Scientist: How does an antibody grip a mostly helical surface where acids, lysines and histidines lie among nonpolar side chains? That is the problem posed by our target, a polymerase nucleotidyl transferase domain-containing protein from Cyanophyceae.

The target sequence is: MNIQKKSSNFIQQRLKLSPIDITNICEQWKIKKMSLFGSILREDFNHNSDIDILIQFAPYARQGLLTLAKLKHHLEDMTQRSVDIVVQESVENSENWIRKEEILNTAQIIYEQR

The starting antibody Fv is: VH: EVQLQESGAELMKPGASVKISCKATGYTVTDYRLEWIKQRPGHSLEWIGEIYPYFNNTYYNEKVKGKVTFTADASSNTAYMQLSSLTSEDSAVYYCARRVFGLDYWGQGTTLTVSS VL: DIELTQSPATLSVTPGDSVSLSCRASQSIKDKLHWYQQKSHESPRLLIKYTSELQSGIPSRFSGSGSGTDFTLSINSVETEDFGVYFCQQSPKQPRTFGGGTKLDIK

A model of the two together, with the target as the first chain:
Amino acid sequence: MNIQKKSSNFIQQRLKLSPIDITNICEQWKIKKMSLFGSILREDFNHNSDIDILIQFAPYARQGLLTLAKLKHHLEDMTQRSVDIVVQESVENSENWIRKEEILNTAQIIYEQR
Amino acid sequence: EVQLQESGAELMKPGASVKISCKATGYTVTDYRLEWIKQRPGHSLEWIGEIYPYFNNTYYNEKVKGKVTFTADASSNTAYMQLSSLTSEDSAVYYCARRVFGLDYWGQGTTLTVSS
Amino acid sequence: DIELTQSPATLSVTPGDSVSLSCRASQSIKDKLHWYQQKSHESPRLLIKYTSELQSGIPSRFSGSGSGTDFTLSINSVETEDFGVYFCQQSPKQPRTFGGGTKLDIK
């Protein structure tokens, strides 16, 4: 059973993905949790801004460089913006604690499987 | 079970307006993008535009700006395309199609004939 | 606008033959290319999305390949129900243009 997290209206308008779009993407790519971070959450977001997405895959999900590239391309096609995907495990294991704290403390959950 | 049912064939005079409907069953029309496609005899498929009712967004091919208007009605689960100031160039089959990673379900098509 | 050029315009084959249909984009569209089949007097049907992802319910004799500007739809061992017109469509740039189509005819 999937639990969708409620996002604020201005974030949904910036993202241009309905709750159903988000659910479909997360089910197809076996995503346990999807969060937004970066400028999409701030006032400096504009028509040139990228969408920064933090993803945690389900424990049994197959991961790979091709899977991330395909997911990136699907999301870019649907949002009509450049998308930067960061895997949560990569951030948690990072030696760059400034970036780690910045991302993990500001990320806003938009989808979480229970 | 997903189906898109379009309104019936139309015979119109130049200068008139027409509204083609696309009723969705098996899903909620306001949750998904829906595109409108034109096919003239002897021509390929032409993208007219897209409505994303969840966000109340519409996108039109520049070639049809001012001629075409998309709407959707949640209570009837139906999308609409209105064409105005009809000319013979508007004679075609018009499709509605749902977009999820491609156009996965299509209406049966509405034949529009514009003649004097 | 991104132009999609399909070739050949018509392809005449015997059931059992294998064929390849070409779609070339005027600029890179990465993998954002989709294939549709339209049989006589019917609506188009989605076959392949994002270059190579087979749509649910489509026979495995259909496959897609390519990237950037050059894309191919392949049909391994054509069956009688496969005759019709095949269109490619790009999605990254509006208007989301279609190719001119390739008609697959029985010989």

Colleague: All the structures and binding effects here are computed predictions, not laboratory measurements. H: marks the antibody's heavy chain and L: its light chain, while target residues have no prefix. Numbering runs sequentially along each chain.

At the start, the first two heavy-chain loops mainly cover the stretch from Gln12 to Asp21, and the third reaches Ile25, His74, Asp77 and Met78. The light chain faces the helix running from Lys70 to Asp77.

Scientist: What happens with H:aspartate 31 to tyrosine and L:aspartate 31 to histidine together?

Colleague: Predicted binding is greatly reduced. In CDR-H1, H:Asp31 lies against Ile20 and hydrogen-bonds through its backbone to Ser18, while L:Asp31 in CDR-L1 bonds to His73. The candidate cannot be placed reliably, and neither mutation can be singled out. The starting antibody remains the working design.

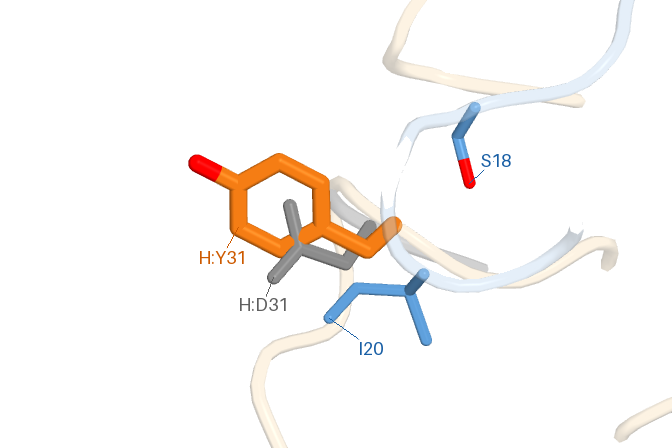
H:aspartate 31 to tyrosine is shown near Ser18 and Ile20, with the old side chain gray, the new one orange and target residues blue. Only one of the repeated predictions is pictured each time, with dashes for its possible hydrogen bonds; the description keeps to bonds found in a majority of the models.

Scientist: And H:phenylalanine 55 to tryptophan?

Colleague: It ranks far worse. This CDR-H2 phenylalanine nestles against Gln12, Gln13, Lys16, Leu17 and Ser18. The larger indole may not fit there, although there is no dependable bound structure to confirm that.

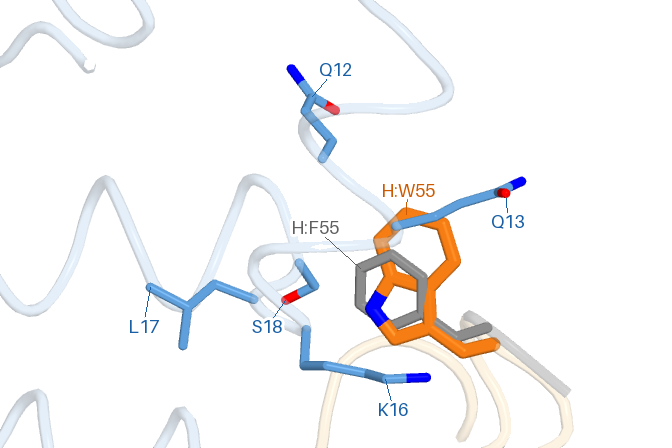
H:phenylalanine 55 to tryptophan appears with Gln12, Gln13, Lys16, Leu17 and Ser18.

Scientist: What about H:asparagine 57 to aspartate, in the same loop?

Colleague: Predicted binding is improved. The asparagine only grazes Lys16, whereas aspartate forms a salt bridge with it. Adding a complementary charge with little change in shape probably explains the gain, even though L:Lys30 loses contact with His73. This candidate becomes the working design.

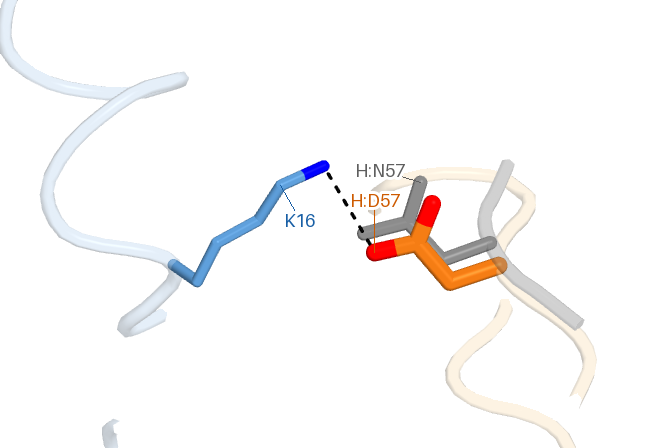
H:asparagine 57 to aspartate is shown beside Lys16.

Scientist: How does L:aspartate 31 to glutamate fare?

Colleague: It ranks about level with the working design and is not kept. The longer acid gives up the hydrogen bond and most of the packing with His73, which suggests that this contact contributes little.

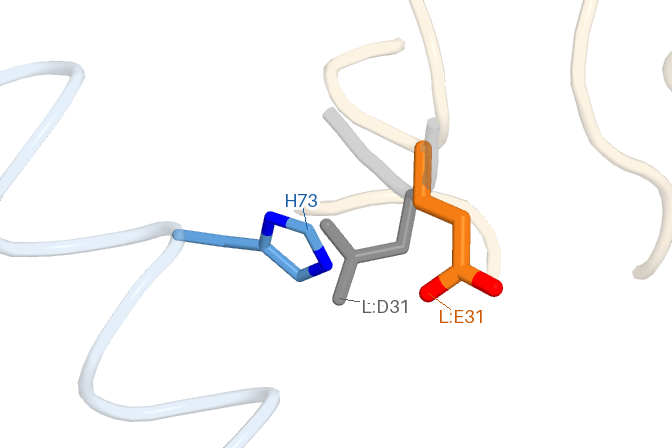
L:aspartate 31 to glutamate is shown beside His73.

Scientist: In CDR-H3, what does H:phenylalanine 101 to proline do?

Colleague: The modelled interaction gets weaker. Phenylalanine spans Ile25, His74 and Met78, but proline reaches only His74. H:Arg99 gains a bond to the Asp77 backbone, while light-chain contacts with His73, His74 and Glu76 drop away. Lost nonpolar packing is a likely cause, and proline may also reshape the loop.

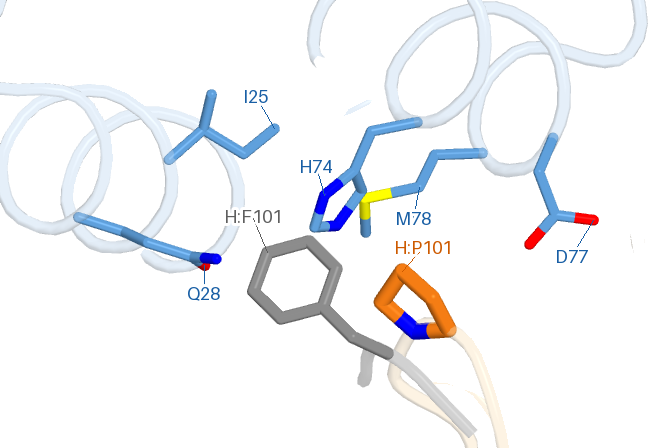
H:phenylalanine 101 to proline appears with Ile25, Gln28, His74, Asp77 and Met78.

Scientist: And L:glutamate 53 to tyrosine, in CDR-L2?

Colleague: That scores far below the working design. The glutamate hydrogen-bonds to His74, and in the starting antibody it also pairs with Lys70. A bulky neutral ring may suit those neighbours poorly, but the candidate's placement is too uncertain to tell.

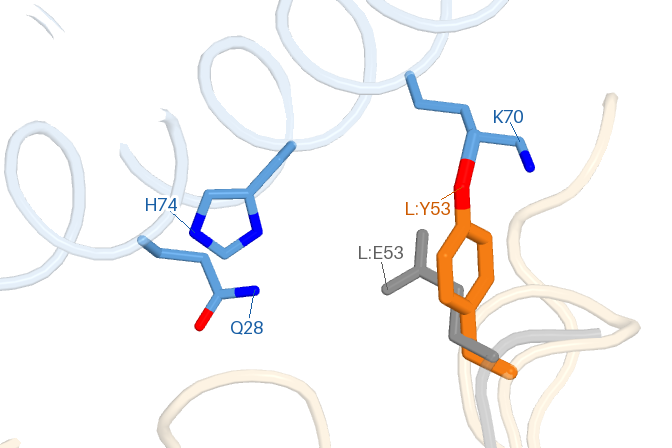
L:glutamate 53 to tyrosine is drawn with Gln28, Lys70 and His74.

Scientist: What comes of L:proline 92 to aspartate, in CDR-L3?

Colleague: Predicted binding is essentially unchanged. Proline skims Asp77 and Gln80, and aspartate likewise only brushes Asp77. Contacts appear elsewhere, including a salt bridge from L:Lys32 to Asp77, but bring no net benefit, so the proline stays.

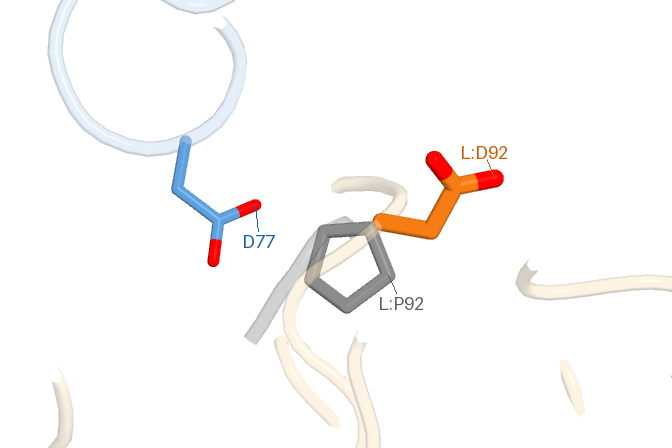
L:proline 92 to aspartate is shown beside Asp77.

Scientist: How about L:lysine 30 to histidine with L:tyrosine 50 to phenylalanine?

Colleague: The pair ranks about the same and is not carried forward. In CDR-L1, histidine loses the lysine's salt bridge to Glu76. In CDR-L2, phenylalanine still rests against His74 and Asp77 but has no hydroxyl to bond to Asp77. Both polar links seem dispensable, at least in this combination.

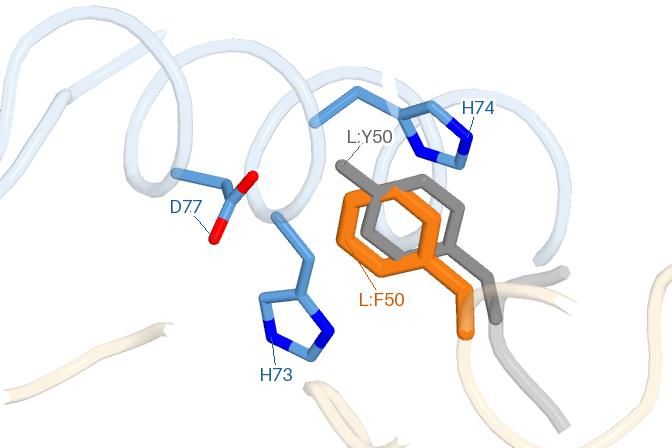
L:tyrosine 50 to phenylalanine appears with His73, His74 and Asp77.

Scientist: And L:tyrosine 50 to glutamate with L:proline 92 to phenylalanine?

Colleague: The modelled interaction gets much weaker. L:Glu50 hardly reaches His74 and loses Asp77, while L:Phe92 makes only glancing contact with Asp77. H:Phe101 also leaves Ile25. Replacing a ring with an acid near Asp77 is plausibly unfavorable, though the two mutations are not separated here.

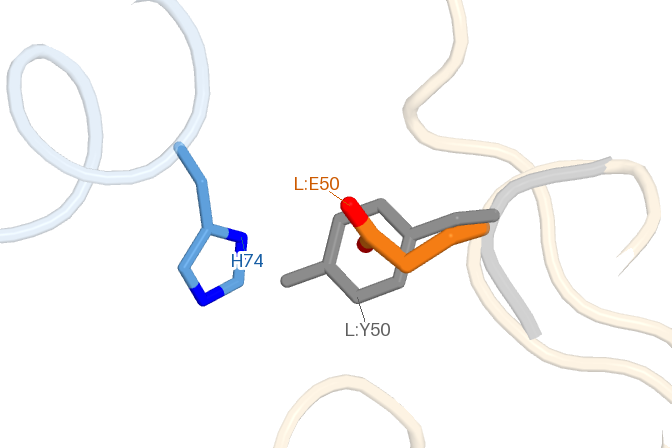
L:tyrosine 50 to glutamate is shown near His74, with the old binder laid onto the new pose.

Scientist: What follows from H:tyrosine 32 to histidine plus H:phenylalanine 101 to arginine?

Colleague: This candidate ranks far worse. In CDR-H1, H:His32 bonds to Asp21 in place of the tyrosine's contacts with Ile20 and Asn24, and H:Arg33 loses its salt bridge to Asp21. H:Arg101 engages His74 but abandons Ile25 and Met78, nonpolar residues ill suited to a charge. Either disturbance could be responsible.

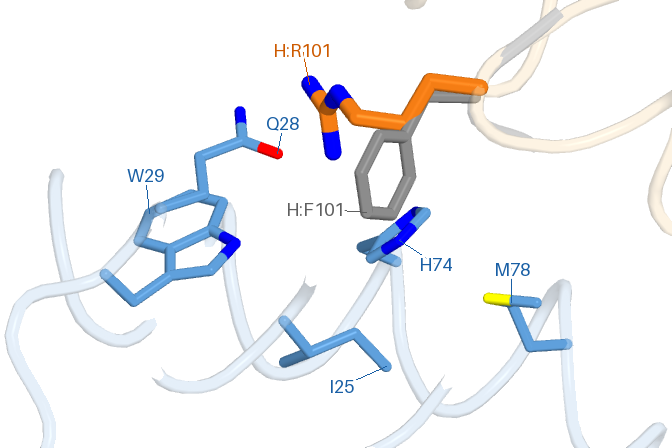
H:phenylalanine 101 to arginine is drawn with Ile25, Gln28, Trp29, His74 and Met78.

Scientist: What about H:phenylalanine 55 to glutamine?

Colleague: Predicted binding is reduced. Glutamine bonds to the Gln12 backbone and still touches Lys16, but no longer covers Gln13, Leu17 or Ser18. The new hydrogen bond apparently cannot replace the ring's broad packing.

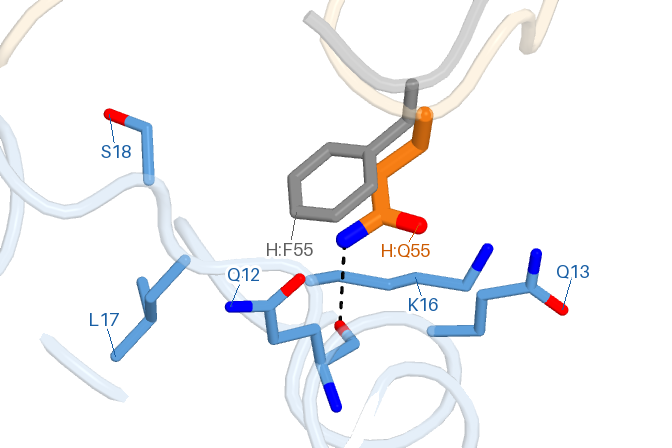
H:phenylalanine 55 to glutamine appears with Gln12, Gln13, Lys16, Leu17 and Ser18.

Scientist: How does H:phenylalanine 101 to leucine do alongside L:serine 91 to lysine?

Colleague: It scores below the working design. Leucine keeps His74 and Met78 but misses Ile25. In CDR-L3, the serine's hydrogen bond to Asp77 disappears, and lysine forms no salt bridge in return, despite its opposite charge. The cost could come from either mutation or both.

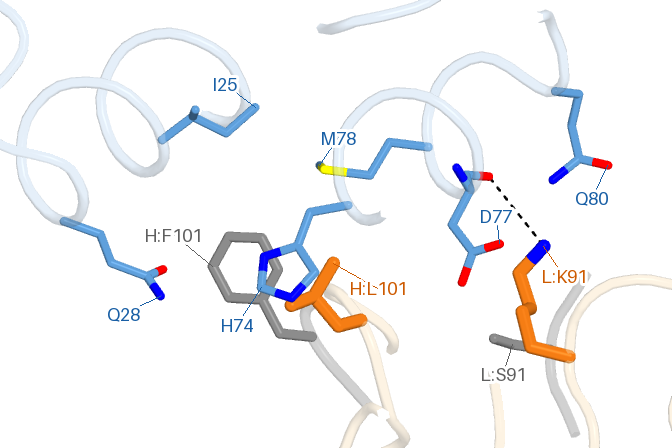
H:phenylalanine 101 to leucine and L:serine 91 to lysine are shown with Ile25, His74, Asp77, Met78 and Gln80.

Scientist: And H:phenylalanine 55 to tyrosine with L:glutamate 53 to aspartate?

Colleague: Predicted binding is sharply reduced. Tyrosine bonds to the backbones of Gln12 and Leu17 but loses packing against Leu17 and Ser18. The shorter acid trades the His74 hydrogen bond for a salt bridge to Lys70. Neighbouring light-chain contacts also shift, but these modest exchanges do not clearly explain so large a drop.

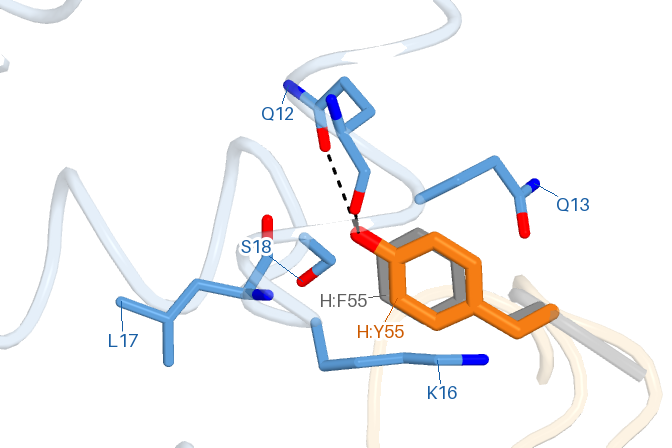
H:phenylalanine 55 to tyrosine is drawn with Gln12, Gln13, Lys16, Leu17 and Ser18.

Scientist: In CDR-H1, what does H:arginine 33 to tyrosine do?

Colleague: It ranks much worse. Arginine pairs with Asp21 and bonds to the backbones of Lys16 and Met78, linking both stretches of the site. No trustworthy complex emerges with tyrosine, which probably cannot reproduce that network with a neutral ring and a hydroxyl.

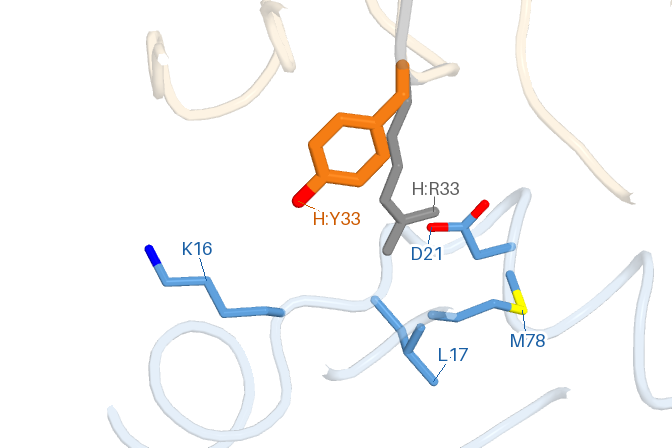
H:arginine 33 to tyrosine is laid onto the earlier design's pose, with Lys16, Leu17, Asp21 and Met78.

Scientist: What happens with L:tyrosine 50 to serine?

Colleague: The modelled interaction becomes far weaker. Serine makes no lasting target contact, and heavy-chain contacts with Gln13, Ser18 and Asn24 are lost too. Since the candidate with L:Phe50 holds level and the one with L:Glu50 does not, the ring against His74 and Asp77 seems to matter more than the hydroxyl.

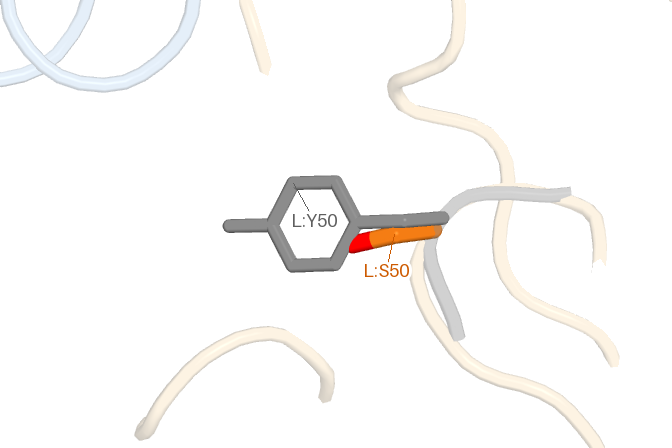
L:tyrosine 50 to serine is shown with the old binder laid onto the new pose.

Scientist: How about L:lysine 32 to asparagine with L:serine 52 to aspartate?

Colleague: That scores above the working design and replaces it, so both mutations join H:Asp57. In CDR-L1, L:Asn32 stays against Asp77 but gives up the lysine's His73 contact and Glu76 salt bridge. In CDR-L2, L:Asp52 pairs with Lys70, where serine has no stable partner. Meanwhile H:Val100 and H:Phe101 settle against Asn24, and the latter leaves His74. The new salt bridge is a plausible contributor, but neither mutation is seen alone.

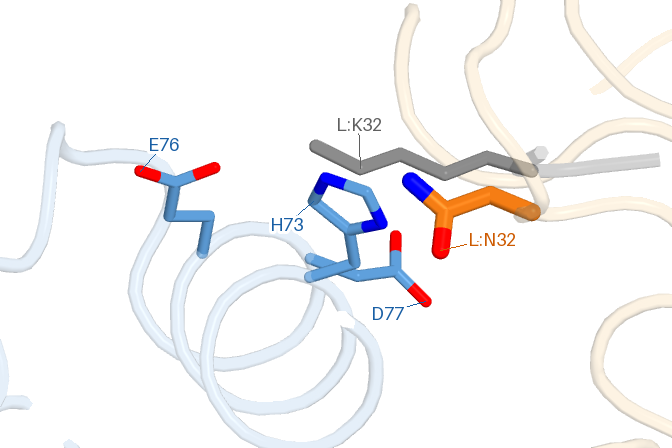
L:lysine 32 to asparagine appears with His73, Glu76 and Asp77.

Scientist: From there, what about H:arginine 33 to tyrosine with H:aspartate 57 to tyrosine?

Colleague: Predicted binding is greatly reduced. The mutations remove the charges that pair with Asp21 and Lys16, and the model finds no convincing way to dock the candidate. That agrees with the effect of H:Tyr33 alone, so the share due to H:Tyr57 is unknown.

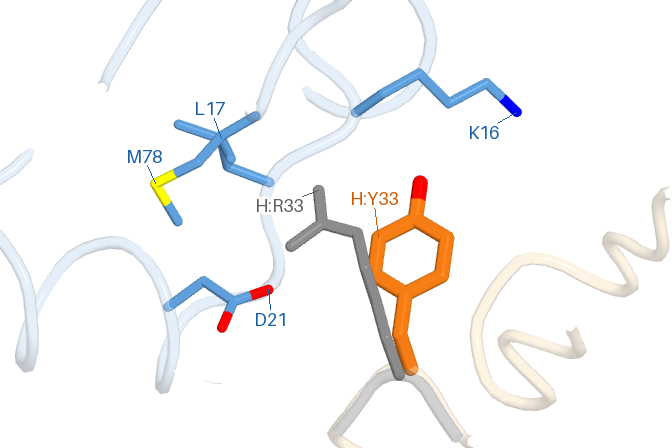
H:arginine 33 to tyrosine is overlaid on the earlier design's pose, beside Lys16, Leu17, Asp21 and Met78.

Scientist: And H:phenylalanine 101 to proline with L:aspartate 52 to serine?

Colleague: This pair ranks worse. Proline only brushes His74 and Asp77, whereas phenylalanine covers Asn24, Ile25, Gln28 and Met78. Serine forfeits the Lys70 salt bridge, and a new one from H:Arg99 to Asp77 evidently does not compensate. Because proline alone is already unfavorable in the earlier working design, this does not isolate the value of L:Asp52.

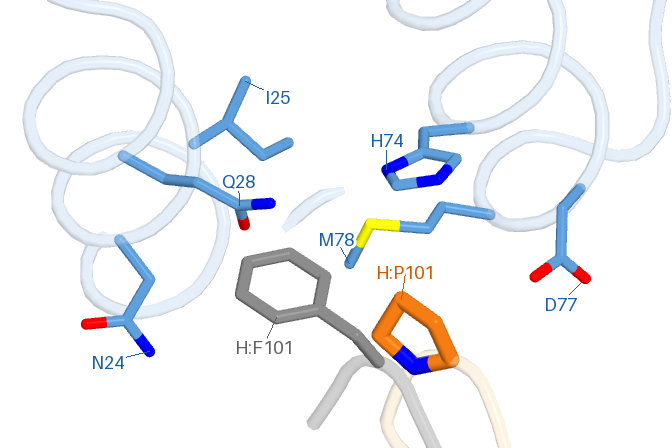
H:phenylalanine 101 to proline is drawn with Asn24, Ile25, Gln28, His74, Asp77 and Met78.

Scientist: Which design ranks best overall?

Colleague: The one combining H:asparagine 57 to aspartate, L:lysine 32 to asparagine and L:serine 52 to aspartate. Its predicted binding is improved over the start, with moderate confidence in the modelled interface.

Its sequence is: VH: EVQLQESGAELMKPGASVKISCKATGYTVTDYRLEWIKQRPGHSLEWIGEIYPYFNDTYYNEKVKGKVTFTADASSNTAYMQLSSLTSEDSAVYYCARRVFGLDYWGQGTTLTVSS VL: DIELTQSPATLSVTPGDSVSLSCRASQSIKDNLHWYQQKSHESPRLLIKYTDELQSGIPSRFSGSGSGTDFTLSINSVETEDFGVYFCQQSPKQPRTFGGGTKLDIK

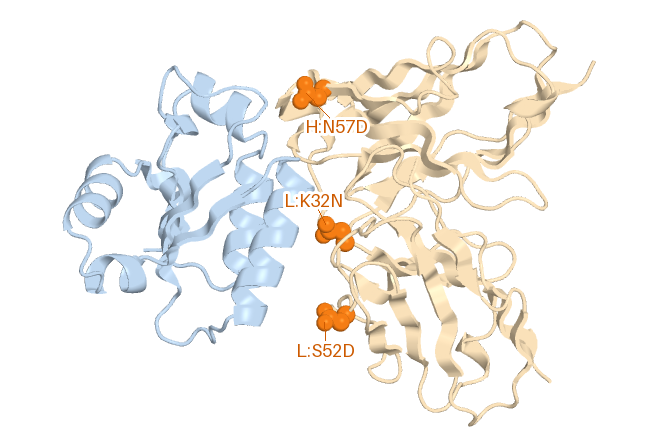
The whole final complex shows the target in pale blue and the binder in pale orange, with side chains that differ from the start as orange spheres.

Scientist: So what does this target want from a binder?

Colleague: The predictions favor well-fitted aromatic rings supported by complementary charges. H:Phe55 covers the segment from Gln12 to Ser18, H:Phe101 reaches the nonpolar Ile25 and Met78, and L:Tyr50 lies against His74 and Asp77, where phenylalanine also seems acceptable. Among the charged residues, they favor keeping H:Arg33 for Asp21 and the Met78 backbone, and L:Glu53 for His74 and Lys70. They also favor short acids facing the target's lysines: H:Asp57 at Lys16 has direct support, while L:Asp52 at Lys70 is supported only together with L:Asn32.

They argue against enlarging H:Phe55 or making it polar, removing the ring of H:Phe101 or L:Tyr50, and putting tyrosine in place of H:Arg33 or L:Glu53. There appears to be some latitude at L:Lys30, L:Asp31 and L:Pro92. In these models, gaining a hydrogen bond is a poor trade when it costs a ring its packing.